Side-chain substitutions in a minibinder against a Eubacteriales ferredoxin

The target was a ferredoxin from Eubacteriales, or possibly one domain of it. Ferredoxins are iron–sulfur proteins that carry electrons.

Target sequence: MKTLAELAEIREKNKNKIALRHGLNNIRIVVGMGTCGIAAGARDVLGTFVDEINGTDLIETVTVTQSGCMGDCENEPVVQIIMPEKETVTYVHMNADKAKEVVSQHIKGGCPVAEYMKK

The binder was a helical miniprotein of 71 residues.

Starting sequence: DKELERYKRIVKNIKENASENKLFIIFTVFDLIIMAIEELKEKGGKGSKKLIKKYEDLYEELVDVLIKIVN

The predicted pose of the binder on its target:
């Protein structure tokens, strides 16, 4: 059985493959996973994004990852959408249903969901 | 169990179309499984050992997938 340290080594050795495999249209979904975010349901949000991407052609163009604390506990769960040549969009108070809407409207449709954006 | 069933479904899908472009999902799911295990160990009540074992079994299944992809 591989330990967490052994997994971290494999992750580090392969980090460039993870980050650069989608070179032409790399859309990044980043879910904040600080302590406050986890308590507010960030794990469910992250899992929902993975569900929405896995098994679809979005796997070729979208990367879903977690980040540590984003320093914005009052707004958690916080999600950042990073697209080439566009300003980063930050969503706040996210949940599973909102994550599905962001995938449909913003990721697939190209239209940020203004209602959920950080003010 | 709802969370476990989600991760089982994701791992099954990864196995069906294993490739290097799924490395990010594999490591993200590892993070999700590890967080679920830590929460159960911290807050677990009766029966949490059985659920932890199920997450650990899924963890090992995903390790096997990872090894096939990176080798």
């Amino acid at each position: 059985m591989k330990t967490l340290a052994e997994l971290a080594e494999i992750r580090e050795k392969n980090k460039n493959k993870i980050a650069l495999r989608h070179g032409l249209n790399n859309i990044r979904i980043v879910v904040g996973m600080g302590t406050c975010g986890i308590a507010a349901g960030a794990r469910d949000v992250l899992g929902t994004f993975v569900d929405e991407i896995n098994g679809t052609d979005l796997i070729e163009t979208v990367t879903v990852t977690q980040s540590g604390c984003m320093g914005d506990c009052e707004n958690e769960p916080v999600v950042q959408i990073i697209m080439p040549e566009k300003e980063t969009v930050t969503y706040v108070h996210m949940n599973a249903d909102k994550a599905k809407e962001v995938v449909s409207q913003h990721i697939k449709g190209g239209c940020p969901v203004a209602e959920y954006m950080k003010k | 169990d709802k969370e476990l069933e989600r991760y089982k479904r994701i791992v099954k899908n990864i196995k069906e179309n294993a490739s290097e472009n799924k490395l990010f999902i594999i490591f993200t799911v590892f993070d999700l499984i590890i967080m679920a295990i830590e929460e159960l160990k911290e807050k677990g009540g009766k029966g949490s050992k059985k659920l932890i074992k199920k997450y650990e079994d899924l963890y090992e299944e995903l390790v096997d997938v990872l090894i096939k992809i990176v080798n």

The site comprised the target's N-terminal region (Met1 to Arg21), a helical face running from Arg43 to Asn54, and the stretch from Ile59 to Gln66, which ends in a strand. Binder helix 1 lay against the helical face, helix 2 crossed the middle of the site, and helix 3 met the N-terminal region. All structures and binding effects described here were computed, and none was measured. Each design was compared with the parent sequence, meaning the best design up to that point. Substitutions always refer to the binder.

1. For Ile25→Asn, in helix 2, predicted binding was steady. The isoleucine had packed against target Asn54 and Ile59. Asparagine kept the Ile59 contact and hydrogen-bonded to the backbone of target Val62 and Val64, while neighbouring binder Phe24 shifted away from target Ile59 and Val64. The new bonds may simply have offset the lost packing, and the parent sequence was retained.

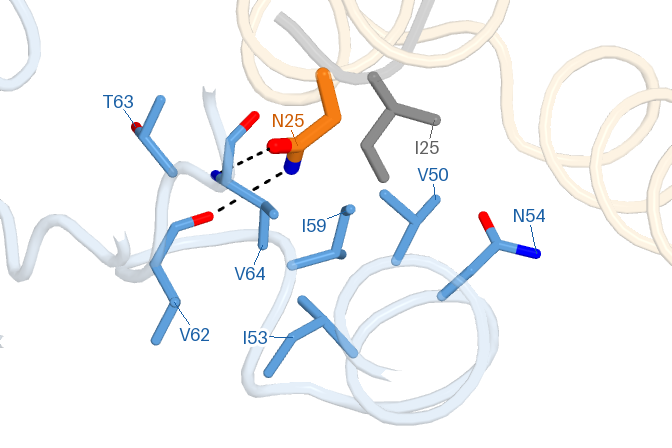
Ile25→Asn near target Asn54, Ile59, Val62 and Val64, with the old side chain in gray, the new one in orange and target residues in blue. Dashes in these pictures mark polar contacts in a single prediction; the description keeps to bonds found in a majority of the models.

2. Under Arg9→Lys, in helix 1, the modelled interaction was essentially unaffected. Arginine had formed a salt bridge with target Asp51, whereas lysine, despite its equal charge, found no stable partner. That bridge therefore appeared to contribute little, and the substitution was not adopted.

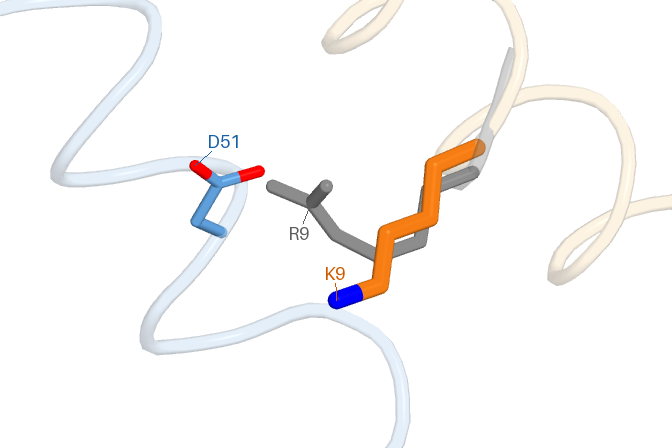
Arg9→Lys beside target Asp51.

3. Arg6→Tyr, also in helix 1, was predicted to be a heavy loss for binding. Arginine had made salt bridges with target Asp44 and Asp51, hydrogen-bonded to Thr48 and the Asp44 backbone, and lain against Gly47 and Asp51. With tyrosine the complex could not be modelled reliably, so no new contacts could be assigned. A rigid ring may have fitted poorly so close to the target helix. The design was discarded.

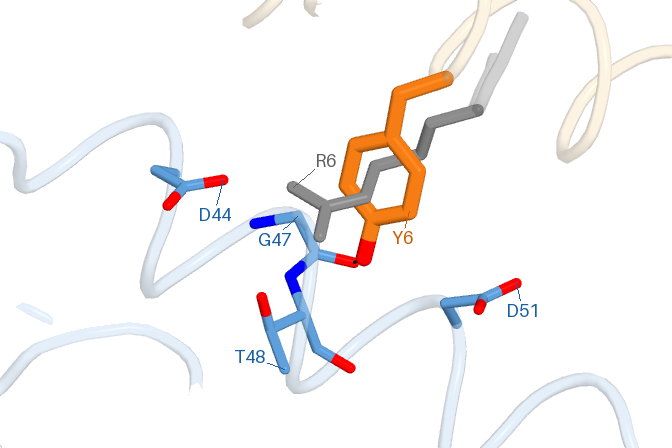
Arg6→Tyr with target Asp44, Gly47, Thr48 and Asp51.

4. Once Phe24→Tyr was made in helix 2, the computed interaction was preserved at about the parent's level. Phenylalanine had rested on target Ile59, Thr63 and Val64. Tyrosine kept Ile59 and Thr63, exchanged Val64 for Arg21, and hydrogen-bonded to the target's Val62 backbone. The added hydroxyl was accommodated without evident benefit, and phenylalanine stayed.

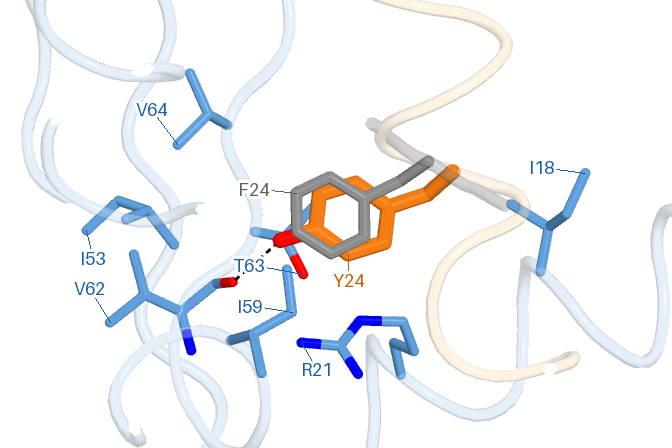
Phe24→Tyr among target Arg21, Ile59, Val62, Thr63 and Val64.

5. The Asn13→His mutant, in helix 1, looked no different from its parent in predicted binding. Asparagine had only grazed target Asn54, and histidine just brushed Asn54 and Gly55. The position seemed too peripheral for this exchange to matter, and it was not carried forward.

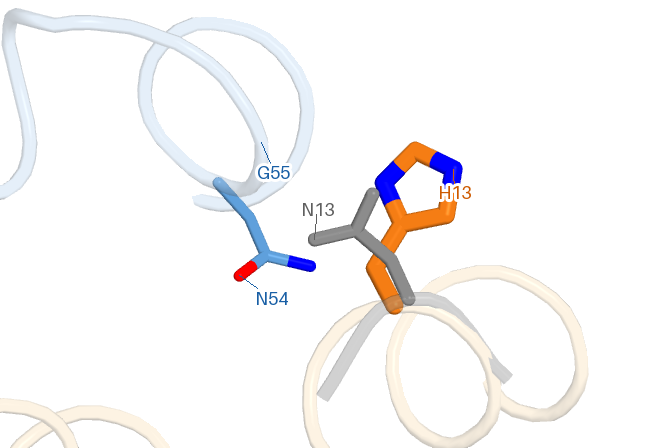
Asn13→His near target Asn54 and Gly55.

6. For Glu60→Leu, in helix 3, computed binding held level. Both side chains lay against target Met1. A hydrophobic residue might have suited a methionine neighbour better, but a chain terminus is often mobile and may offer little to pack against. The parent sequence stood.

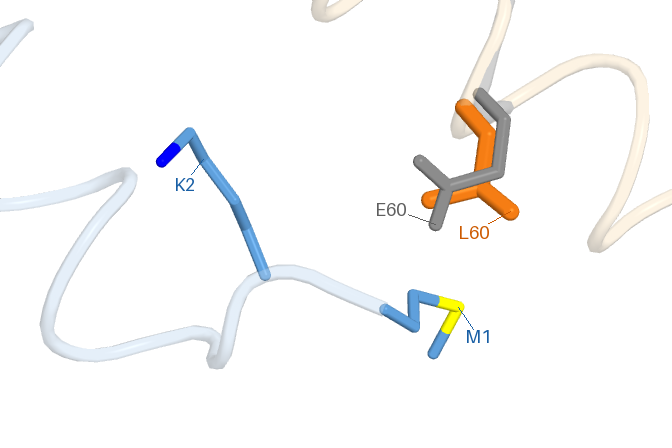
Glu60→Leu beside target Met1 and Lys2.

7. Under Ala36→Gln, in helix 2, the interaction was predicted to be disfavoured. Alanine had made only glancing contact with target Arg43, and glutamine hydrogen-bonded to it. However, Arg43 lost both its salt bridge with binder Glu3 and its packing with binder Met35. The longer side chain apparently drew the arginine away from better partners, and alanine was kept.

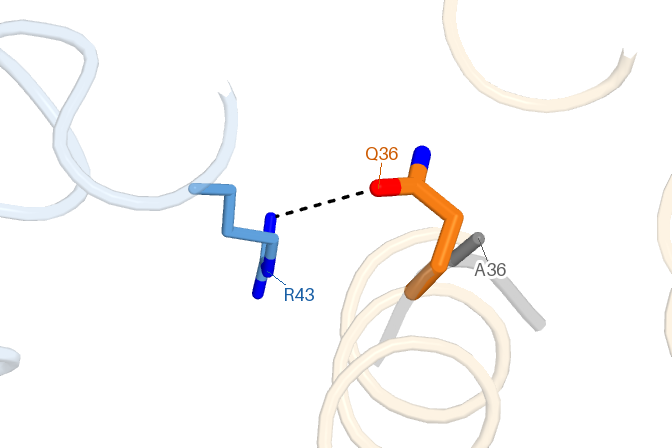
Ala36→Gln next to target Arg43.

8. Met35→Ile, in helix 2, was neutral for predicted binding. Methionine had packed against target Met33 and Arg43, while isoleucine met Ile38 and Arg43. One hydrophobic contact seemed to replace another, and the parent sequence was unchanged.

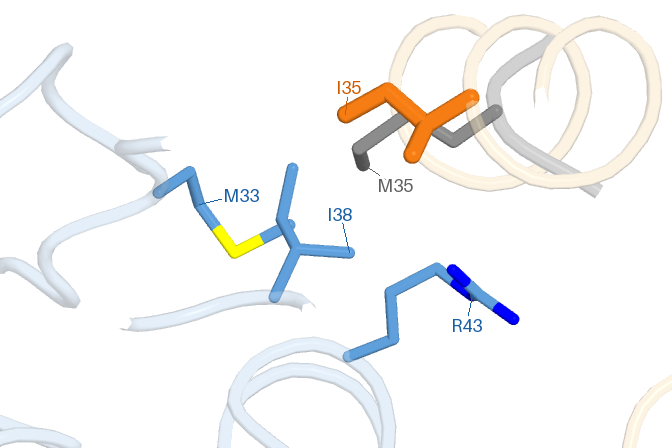
Met35→Ile with target Met33, Ile38 and Arg43.

9. Once Glu3→Gln was made in helix 1, the modelled interaction was undermined. Glutamate had formed a salt bridge with target Arg43, which glutamine scarcely reached. Further away, binder Leu23 left target Lys17 and binder Phe24 met target His22. Because the amide is similar in size but uncharged, loss of the charge was the likeliest cause. The design was rejected.

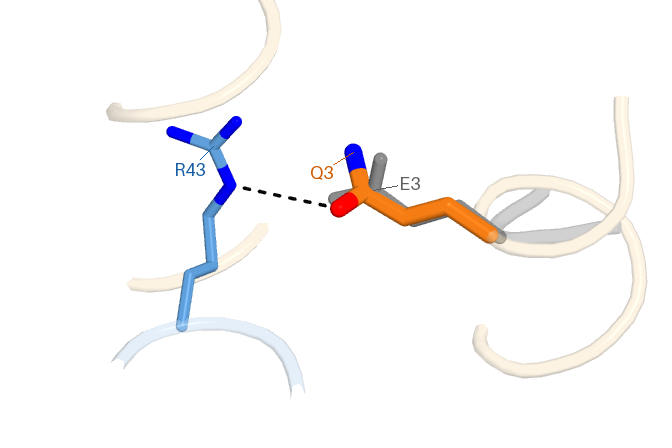
Glu3→Gln beside target Arg43.

10. The Leu23→Gln mutant, in helix 2, appeared to break even in the prediction. Leucine had packed against target Lys17 and Ile18, and glutamine retained only Ile18. Binder Glu20 lost its salt bridge to target Lys17, and binder Asn21 its hydrogen bond to target Glu60. New packing, including binder Phe27 on target Lys15 and binder Phe30 on target Arg11, may have compensated. Leucine remained.

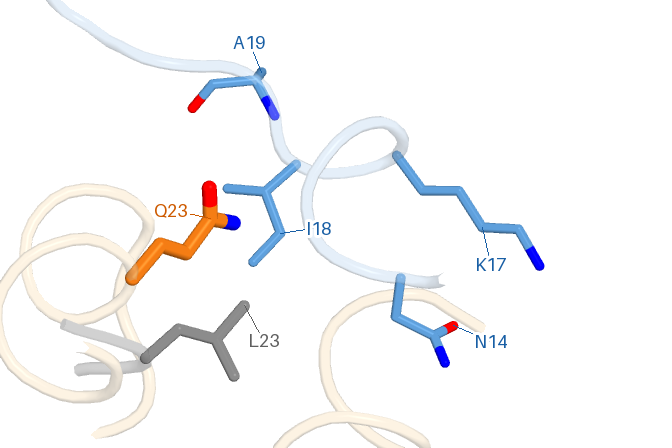
Leu23→Gln near target Asn14, Lys17 and Ile18.

11. For Lys49→Glu, in helix 3, expected binding stayed about the same. Neither residue made lasting contact with the target, which probably explained why even a charge reversal had so little effect. It was not taken forward.

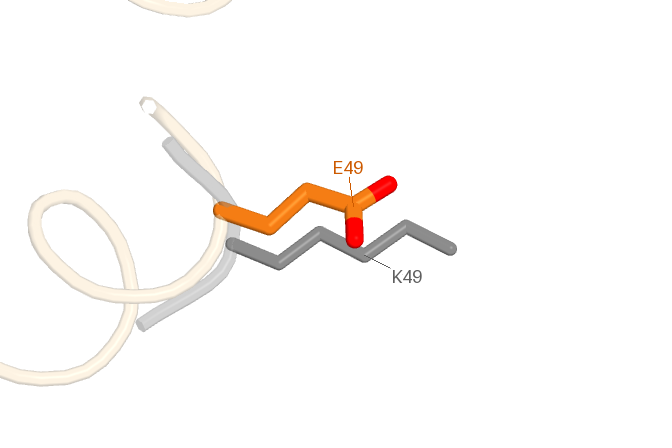
Lys49→Glu, with no target residue close enough to be drawn.

12. Under Arg6→Met, the interaction was predicted to be favoured. Methionine gave up arginine's salt bridges and hydrogen bonds but kept the packing against target Gly47 and Asp51. Elsewhere, binder Lys22 gained a hydrogen bond to target Asn54 and binder Leu23 met target Asn14, while binder Thr28 lost its bond to the target's Val64 backbone. Glycine leaves a shallow hollow on a helix, and a flexible nonpolar chain could plausibly cover it without the cost of burying a charge or the bulk of a tyrosine ring. This design became the parent sequence.

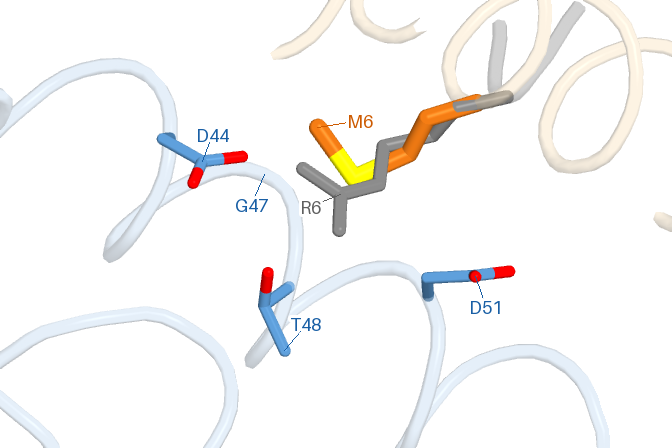
Arg6→Met with target Asp44, Gly47, Thr48 and Asp51.

13. Val70→Ile, at the end of helix 3, proved neutral for modelled binding. Both residues packed against target Ile10, so the extra carbon reached no new partner. Valine was retained.

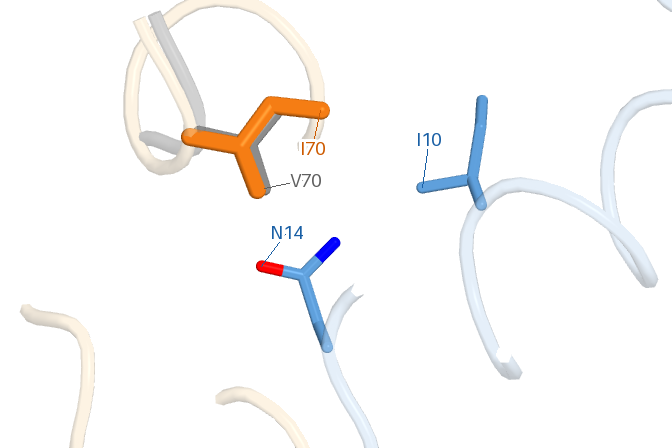
Val70→Ile near target Ile10 and Asn14.

14. Once Ile10→Tyr was made in helix 1, the predicted interaction was severely undermined. The binder's isoleucine had packed against target Val50 and Asp51, and its backbone had hydrogen-bonded to target Asn54. The tyrosine design gave no trustworthy arrangement of the complex. The ring was probably too large for the space between the two helices, and the substitution was dropped.

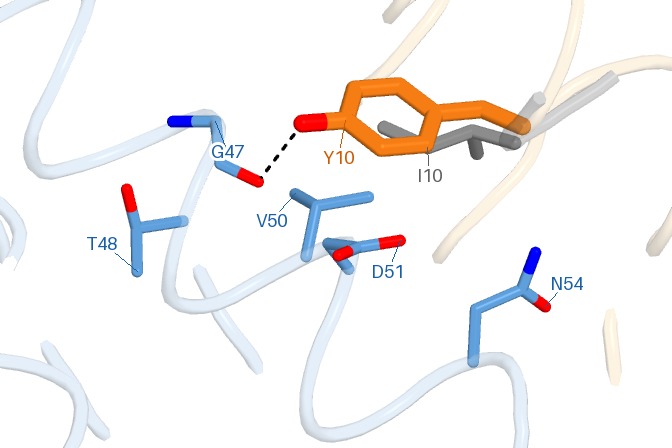
Binder Ile10→Tyr facing target Val50, Asp51 and Asn54.

15. The Glu3→Gln mutant, now built on the Met6 parent, looked like a step backward in computed binding. The salt bridge to target Arg43 disappeared, and glutamine held no persistent contact. The backbone of binder Met35 gained a hydrogen bond to Arg43, while binder Lys22 lost its bond to target Asn54. A decline in both backgrounds supported a role for the negative charge, and glutamate stayed.

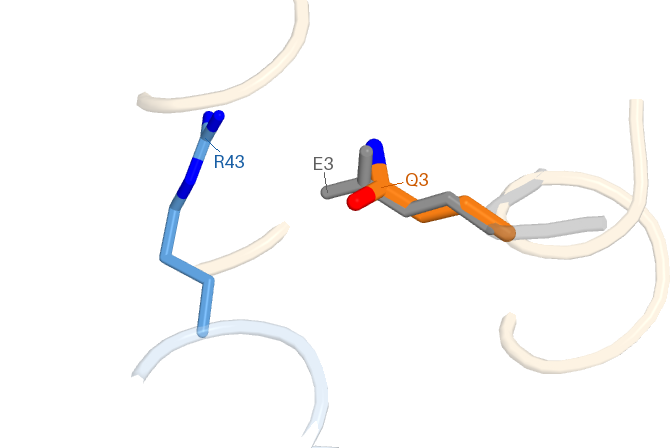
Glu3→Gln and target Arg43.

16. For Met6→Asn, predicted binding was lower. Methionine had covered target Gly47 and Asp51, whereas asparagine only skimmed Asp44. Together with the arginine and tyrosine results, this suggested that the position needed a long, flexible side chain, and that removing the charge was not enough. Methionine was kept.

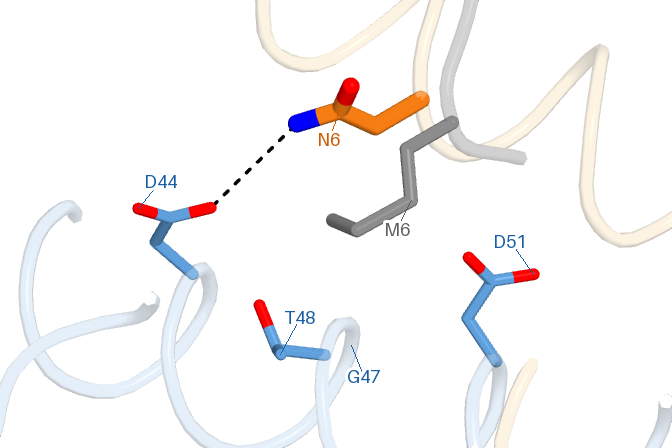
Met6→Asn near target Asp44, Gly47 and Asp51.

17. Under Phe24→Asn, the modelled interaction was favoured. In the current parent, phenylalanine had packed against target Arg21, Ile59, Thr63 and Val64. Asparagine packed only against Thr63 but hydrogen-bonded to the Val64 backbone. Binder Thr28 regained its own bond to that backbone, and binder Asn21 and Asp31 packed against target Glu60 and Gln66, respectively. Binder Met6 lost contact with target Asp51, as did binder Leu23 with target Asn14. Tyrosine had also bonded to the target backbone without benefit, so asparagine's smaller size may have mattered too, letting helix 2 settle against the strand. This design became the parent sequence.

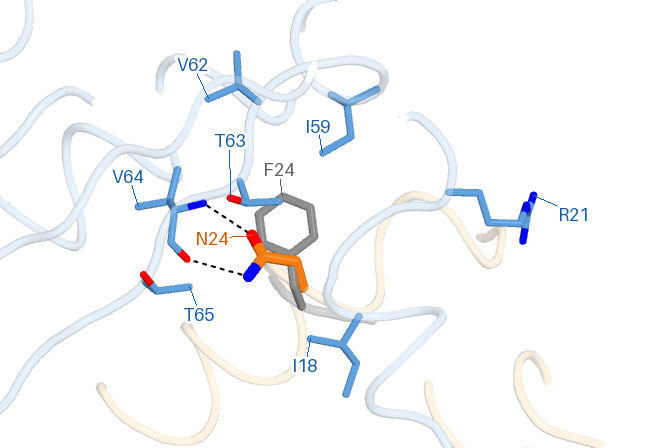
Phe24→Asn among target Arg21, Ile59, Thr63 and Val64.

18. Glu60→Asp was neutral for predicted binding. The shorter acid rested against target Met1, as glutamate and leucine had done. The position appeared indifferent to these changes in length and charge, and the parent sequence was retained.

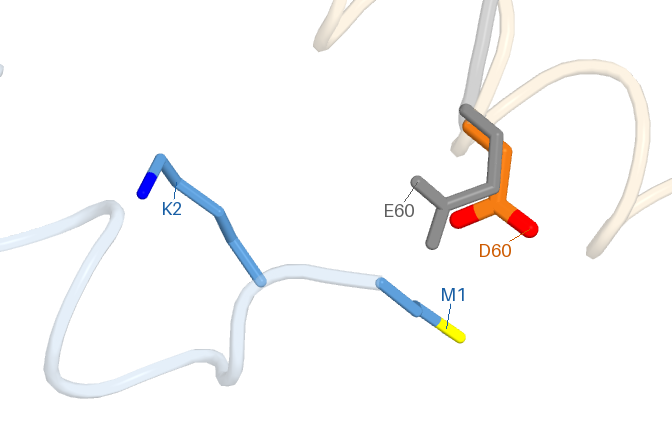
Glu60→Asp beside target Met1 and Lys2.

The best design overall was design 17, which carried Arg6→Met + Phe24→Asn. It was predicted to bind far better than the starting sequence, and its interface was modelled with confidence.

Final sequence: DKELEMYKRIVKNIKENASENKLNIIFTVFDLIIMAIEELKEKGGKGSKKLIKKYEDLYEELVDVLIKIVN

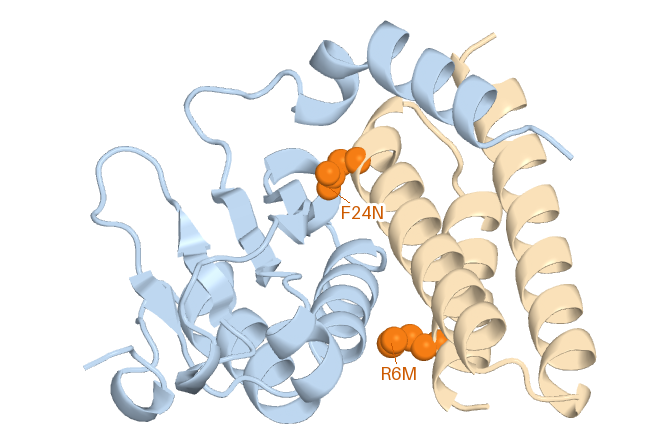
The final complex, with the target in pale blue, the binder in pale orange and the side chains that differ from the start as orange spheres.

On helix 1 of the binder, the predictions favoured an acid at position 3 to pair with target Arg43, a flexible nonpolar chain at position 6 over target Gly47, and isoleucine over a large ring at position 10 against target Val50 and Asp51. On helix 2, they favoured a small amide at position 24, which joined Thr28 in bonding to the target's Val64 backbone, and a small residue at position 36 that left target Arg43 undisturbed.

The final model also relied on positions that were never varied, so their preferences remained untested. Binder Phe27, Phe30, Ile34, Tyr59, Leu66 and Val70 together covered the hydrophobic patch formed by target Leu4, Leu7, Ile10 and Ile18, and binder Leu32 met target Leu46. Binder Glu20, Asp31 and Glu39 paired with target Lys17 and Arg21, Arg11, and Arg43, respectively.

Binder positions 9, 13, 23, 25, 35, 49, 60 and 70 tolerated the substitutions tried but gained nothing from them. The predictions argued against tyrosine at position 6 or 10, a short polar residue at position 6, loss of the charge at position 3, and a longer side chain at position 36 that competed for target Arg43.